The target is a DUF1844 domain-containing protein from unclassified Candidatus Omnitrophota.

Target sequence: MNYISGLAYQAMVFLGEIPNPVTNTSEKNLEQAKFAIETLILLQEKTKGNLTQKESDVLNTAAYELQMKFVEISSSRREPAGPGEPNGQKETV

Starting minibinder sequence: SNSFYRLLKYLALEQAESLVKALIKALKAQGKTDAEIEAAVKKVAGNFKNVVDVFAAKQGGKVTDAQVKDLKKQIDDLAKKLFKELISQ

Structure prediction before any mutation:
């Protein structure tokens, strides 16, 4: 569990959503965030049936929410949408 | 959303617990006084409370002041509990 929660927390730091709790500094790095999130998704497959309910809930929530946030952030960093394209920043649930 | 906040809350408390435990163990091994260890624990708790503030600010009003206050209290209570439990070991 500590590895999964640590990885999820680090993804949040690399997304720029929270600062590093040791240094109290921003460490936004979208390549590292992507790697951490992809690792969480791999763990969903590799740990199926081997987690407590709480562990599974944390892993599944982290994989979903962090991937959605990554897409949101990545979309807003791309060029502005052309005429008729949706504004991705505003259409998360 | 509530789901993203619930994730942050769980992760912040889990990471605070892990870091505070490791910190107390390491500082005791270094021969630090109880007062020095308590100060370090309070500093770590303060850093996690700042994490909550930064997170909430980025949520565009989706995290209420009551939620922030509650999580900060839980972080303080956790750090205090761990200090009391582990300092006497």
């Amino acid at each position: 569990m500590n590895y999964i929660s640590g990885l999820a927390y680090q993804a949040m730091v690399f997304l720029g959503e929270i600062p590093n709790p040791v240094t109290n500094t921003s460490e936004k790095n979208l390549e590292q965030a992507k790697f951490a999130i992809e690792t969480l998704i791999l763990l969903q497959e590799k740990t199926k049936g081997n987690l407590t309910q709480k562990e599974s809930d944390v892993l599944n929530t982290a994989a979903y929410e962090l991937q959605m946030k990554f897409v949101e952030i990545s979309s807003s960093r791309r060029e502005p949408a052309g005429p008729g394209e949706p504004n991705g920043q505003k259409e998360t649930v | 959303s509530n789901s993203f906040y619930r994730l942050l809350k769980y992760l912040a408390l889990e990471q605070a617990e892990s870091l505070v435990k490791a910190l107390i163990k390491a500082l005791k091994a270094q021969g630090k006084t109880d007062a020095e260890i308590e100060a370090a624990v309070k500093k770590v708790a303060g850093n996690f409370k700042n994490v909550v503030d930064v997170f909430a600010a980025k949520q565009g009003g989706k995290v209420t002041d009551a939620q922030v206050k509650d999580l900060k209290k839980q972080i303080d209570d956790l750090a205090k509990k761990l200090f009391k439990e582990l300092i006497s070991q």

All the structures and outcomes we discuss are computed predictions, and real binding may differ.

## Step 1: Q59Y

We begin in a binder loop, where Q59 hydrogen-bonds to the target's E17, and swap in tyrosine. With Q59Y, predicted binding weakens.

The tyrosine hydrogen-bonds to target E17 and K69, but binder F4 loses contact with target E17, and binder K58 with target G16. Those losses may outweigh the new bond. The starting design remains our parent sequence, the one we build on.

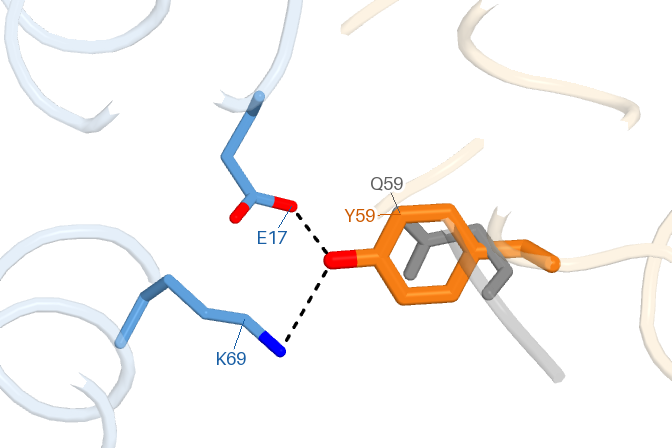
Q59Y near target E17 and K69, with the old side chain gray, the new one orange and target residues blue. The close-ups each come from a single predicted structure, whose polar contacts are dashed; some don't hold up in repeat predictions, and the text doesn't count them.

## Step 2: F4Y

On the binder's first helix, F4 rests against target M12, E17, E65 and K69. Tyrosine adds a hydroxyl to its ring. The F4Y variant is predicted to gain affinity.

The ring keeps those neighbors and now hydrogen-bonds to E17, while binder Q59 gives up its own bond there. The benefit probably comes from adding a polar contact without sacrificing packing. We carry F4Y forward.

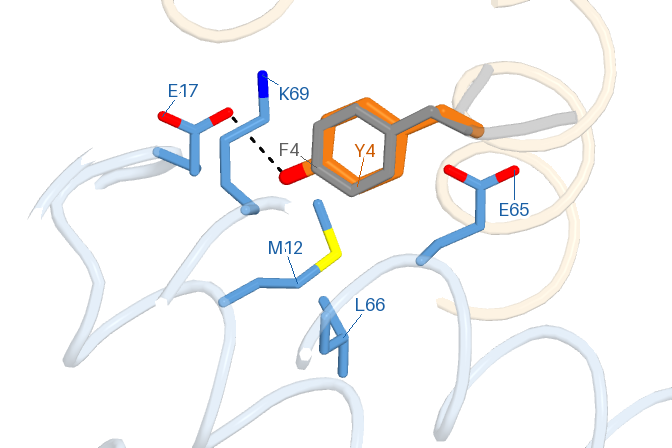
F4Y among target M12, E17, E65, L66 and K69.

## Step 3: V51A

On the binder's second helix, V51 meets a target loop at I18, P19 and P21. Trimming it to alanine leaves the modelled hold on the target tighter than the parent sequence's.

A51 still touches I18 and P19 but no longer reaches P21. A smaller side chain may let the helix settle more comfortably against the loop. V51A joins the parent sequence.

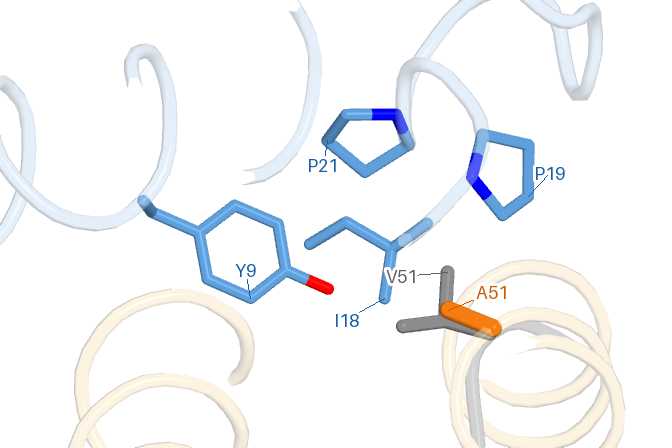
V51A beside target Y9, I18, P19 and P21.

## Step 4: E14D

Binder E14, on the first helix, only grazes target M1, N2 and S5. Aspartate keeps its charge on a shorter arm. Computed binding strength for E14D seems about level with the parent sequence.

D14 hydrogen-bonds to target S5, perhaps merely replacing a bond to water. We keep E14.

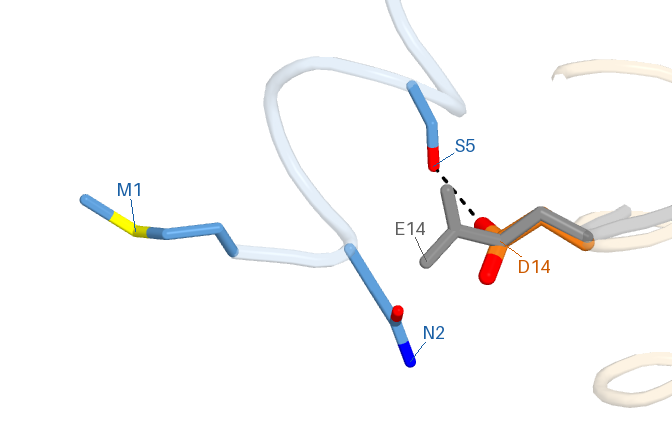
E14D near target M1, N2 and S5.

## Step 5: L7V/N50Q

Now we have a swap on each of these helices. Binder L7 lies against target T61, A62 and L66, and binder N50 hydrogen-bonds to target N24. Set L7V/N50Q against the parent sequence, and the predicted binding advantage goes heavily to the parent.

Q50 keeps its bond, but V7 loses L66. Binder K58 and Q59 regain contact with target G16 and E17, respectively. Valine's shorter reach and poorer fit to helices could be the cost, though we cannot separate the swaps.

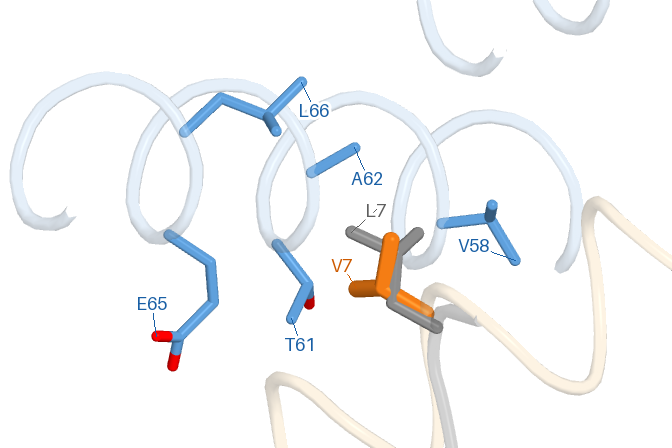
L7V facing target V58, T61, A62, E65 and L66.

## Step 6: A51M

Back to binder A51, which touches target I18 and P19, and here becomes a long, flexible methionine. The A51M mutant is expected to bind far less avidly than the parent sequence.

Methionine touches the same residues, so the contacts alone don't explain this. Since alanine also beats valine, the likely reading is that space here is tight. A51 stays.

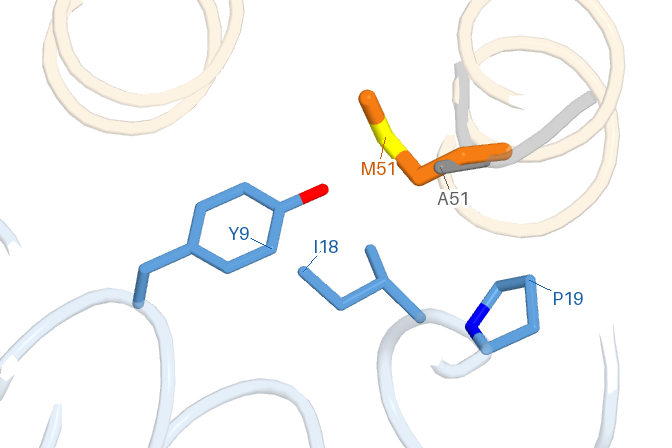
A51M beside target Y9, I18 and P19.

## Step 7: Y4F

Binder Y4 leans on target M12, E65 and K69 and hydrogen-bonds to E17. This swap removes its hydroxyl. With Y4F, modelled binding weakens.

Phenylalanine touches all of these, plus target L66, but cannot make the bond. Meanwhile, target M12 gains contact with binder L7 and L11 and loses binder F55. As in step 2, the hydroxyl appears to matter, and we keep it.

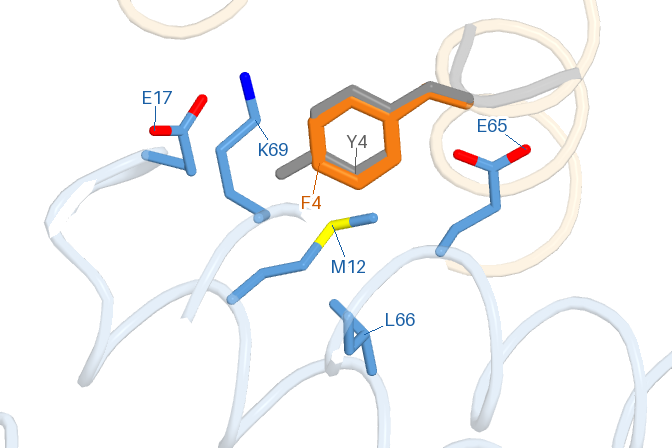
Y4F among target M12, E17, E65, L66 and K69.

## Step 8: Y4E

Next, that same binder tyrosine, bonded to target E17 and lying against M12, E65 and K69, becomes glutamate. The Y4E variant is predicted to lose a great deal of affinity.

E4 forms a salt bridge with K69, but its negative charge sits close to E17 and E65. Repulsion and the missing ring probably cost more than the bridge returns.

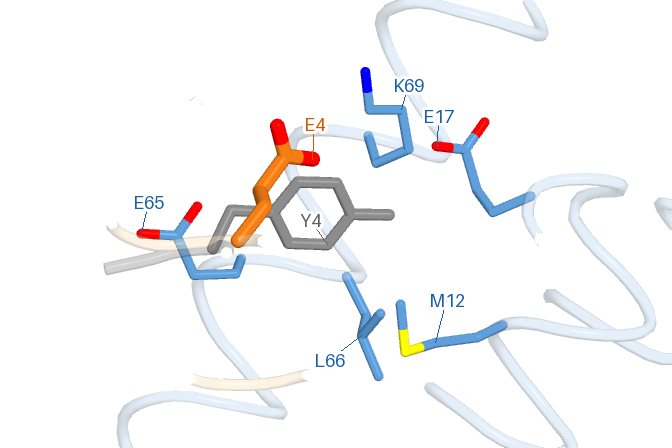
Y4E with target M12, E17, E65, L66 and K69.

## Step 9: Y4R

What about the opposite charge? Arginine replaces binder Y4 amid target M12, E17, E65 and K69. Y4R leaves the binder's computed hold much looser than the parent sequence's.

R4 lies along E65 and forms a salt bridge with it, but comes close to the positive K69 and loses both M12 and the E17 bond. Binder L19 picks up target V22. This patch carries both charges, which may be why neither charged swap suits it.

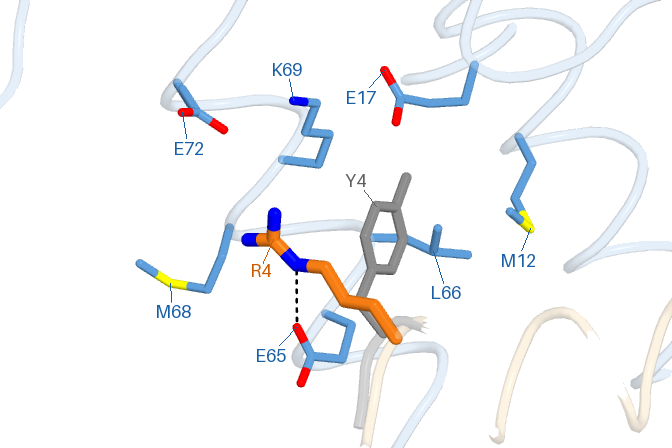
Y4R with target M12, E17, E65, L66, M68, K69 and E72.

## Step 10: L11Y

Further along the binder's first helix, L11 nestles against target S5, A8 and Y9. We swap it for tyrosine. Predicted binding strength for L11Y seems far lower than for the parent sequence.

The ring keeps S5 and A8 but trades Y9 for target V58 and A62. Binder Y4 and F55 both lose target M12, and binder Y10 loses target K54. Such scattered losses suggest that the extra bulk shifts the whole fit.

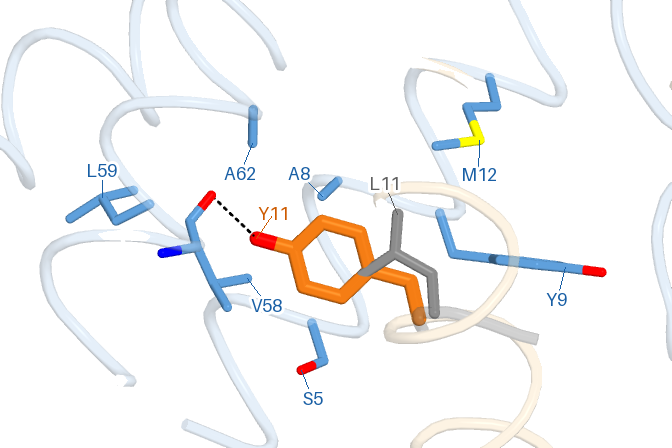
L11Y among target S5, A8, Y9, M12, V58, L59 and A62.

## Step 11: Q15E

One turn on, binder Q15 touches target Y9. Glutamate has nearly the same shape but carries a charge. For predicted binding, Q15E versus the parent sequence is roughly a tie.

E15 still touches Y9, and binder L19 gains target V22. This contact apparently tolerates the charge. The parent sequence keeps Q15.

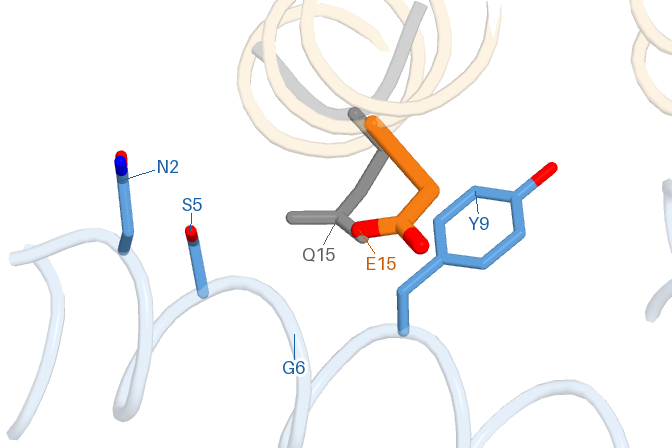
Q15E near target N2, S5, G6 and Y9.

## Step 12: L8F/V44L

Here two binder residues grow. L8, on the first helix, touches target M12, while V44, on the second, has no consistent target partner. The L8F/V44L mutant is expected to bind more avidly than the parent sequence.

F8 spans target Y9, M12 and I18. L44 only brushes target P21, which binder L19 now contacts too. The ring filling out a hydrophobic patch is a plausible explanation, but neither swap is tested alone. We carry both forward.

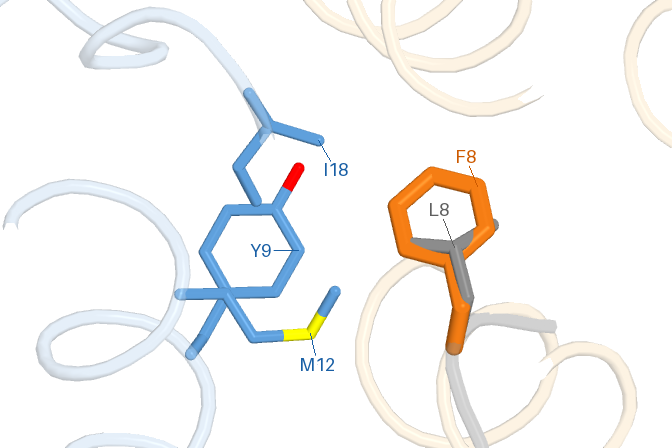
L8F beside target Y9, M12 and I18.

## Step 13: S3N

Near the start of the binder's first helix, S3 hydrogen-bonds to target E65. With the swap to asparagine, computed binding holds about steady.

N3 makes only glancing contact with target T61 and E65. The serine's bond therefore seems to contribute little, although S3 stays in the parent sequence.

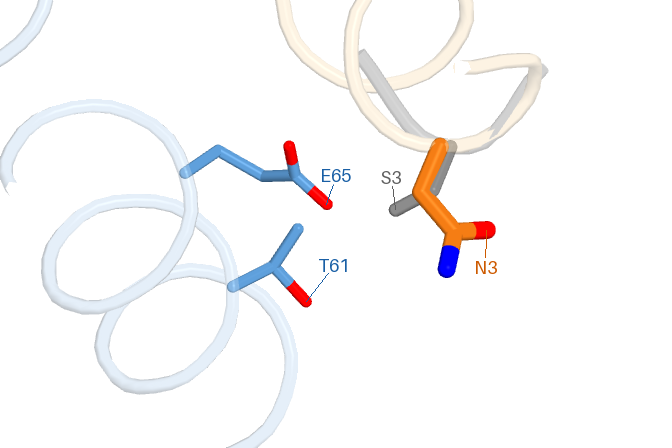
S3N near target T61 and E65.

## Step 14: N47T/F48V

On the binder's second helix, N47 hydrogen-bonds to the backbone of target P21 and touches both P21 and N24. Its neighbor F48 lies against target Y9 and P21. The N47T/F48V variant is predicted to lose affinity sharply.

T47 keeps only N24, V48 makes no lasting contact, and binder F8 loses target Y9. Binder K58 and Q59 regain target G16 and E17, evidently without compensating. The lost grip around Y9 and P21 is the likely cause, though we cannot divide the blame between the swaps.

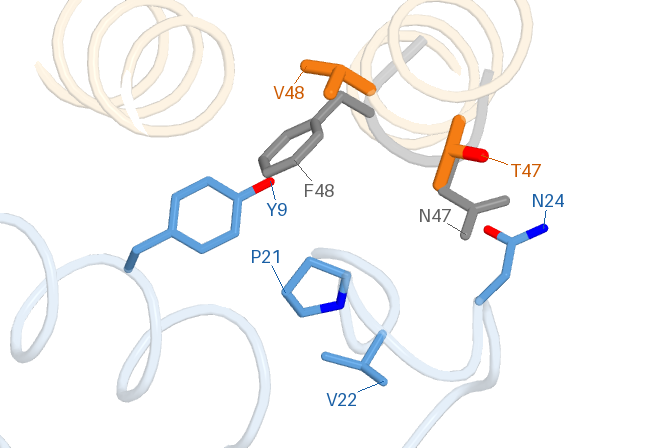
N47T/F48V beside target Y9, P21, V22 and N24.

## Step 15: A16L/A29D

Two alanines on the binder's first helix, neither in regular contact with the target, become leucine and aspartate. A16L/A29D leaves the modelled hold about as it was.

Neither new side chain engages the target, which probably explains the indifference. We keep the alanines.

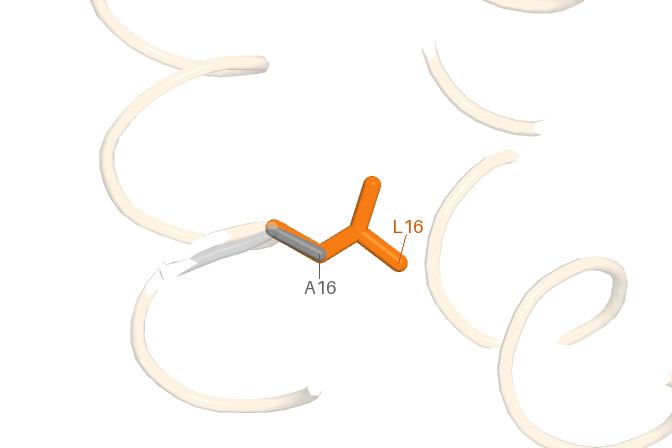
A16L, with no target residue near enough to draw.

## Step 16: L7R/F8L

On the same helix, binder L7 touches target T61, A62 and E65, and binder F8 covers target Y9, M12 and I18. They become arginine and leucine. Computed binding strength for L7R/F8L seems far below that of the parent sequence.

The prediction cannot place this binder reliably, so we have no new contacts to read. Earlier parent sequences accommodate L8, which casts suspicion on putting a long, charged arginine into a packed site, but that swap is not isolated.

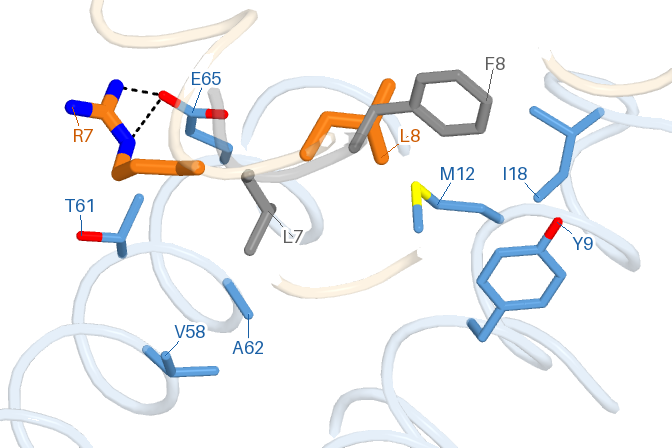
L7R/F8L with target Y9, M12, I18, V58, T61, A62 and E65.

## Step 17: Y4R

We revisit Y4R, now in a parent sequence carrying L8F/V44L. Binder Y4 still touches target M12, E65 and K69 and hydrogen-bonds to E17. Between Y4R and the parent sequence, the predicted binding advantage goes to the parent.

Arginine again forms a salt bridge with E65 while sitting near the like-charged K69, and binder L11 loses target Y9. The drop is milder than in step 9, but the bridge still seems a poor substitute for tyrosine's ring and hydroxyl.

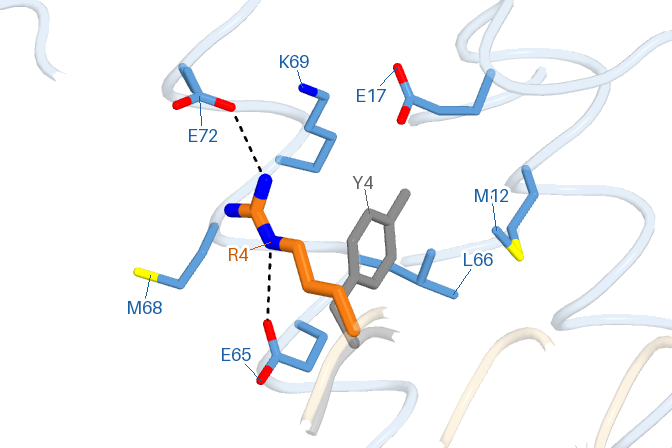
Y4R among target M12, E17, E65, L66, M68, K69 and E72.

## What this target wants

The best design overall carries F4Y/L8F/V44L/V51A and is predicted to bind far better than the start, with a confidently modelled interface.

Final sequence: SNSYYRLFKYLALEQAESLVKALIKALKAQGKTDAEIEAAVKKLAGNFKNAVDVFAAKQGGKVTDAQVKDLKKQIDDLAKKLFKELISQ

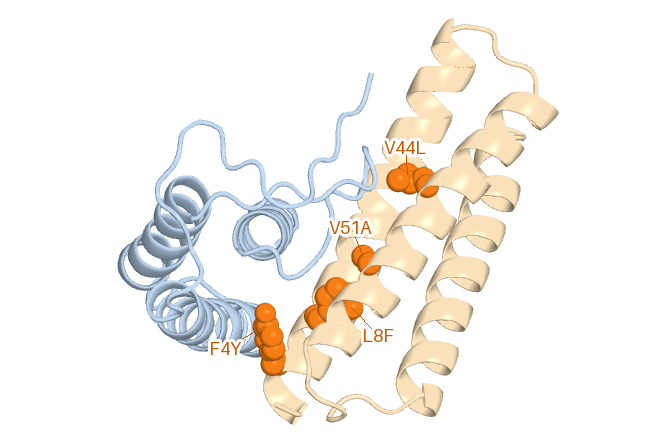
The final complex, with the target pale blue, the binder pale orange and side chains that differ from the start as orange spheres.

On the binder's first helix, the predictions favor tyrosine at position 4, with its ring against target M12, E65 and K69 and a hydrogen bond to E17. They favor leucine at binder positions 7 and 11, facing the target's helices, and phenylalanine at 8, across target Y9, M12 and I18. The evidence for 7 comes from paired swaps, and the gain at 8 comes together with L44.

On the second helix, they favor a small alanine at 51 against target I18 and P19, and the binder's N47 and F48 as a pair, supplying a backbone hydrogen bond and an aromatic face at target P21. Binder Y10, V54, F55 and K58 also line the interface but are never varied. Positions 3, 14, 15, 16 and 29 tolerate the swaps tried.

The predictions argue against charge at binder position 4, extra bulk at 11 or 51, and, more tentatively, a shorter or charged residue at 7. Overall, they favor side chains sized to the available space, with polar contacts added where the surrounding packing is preserved.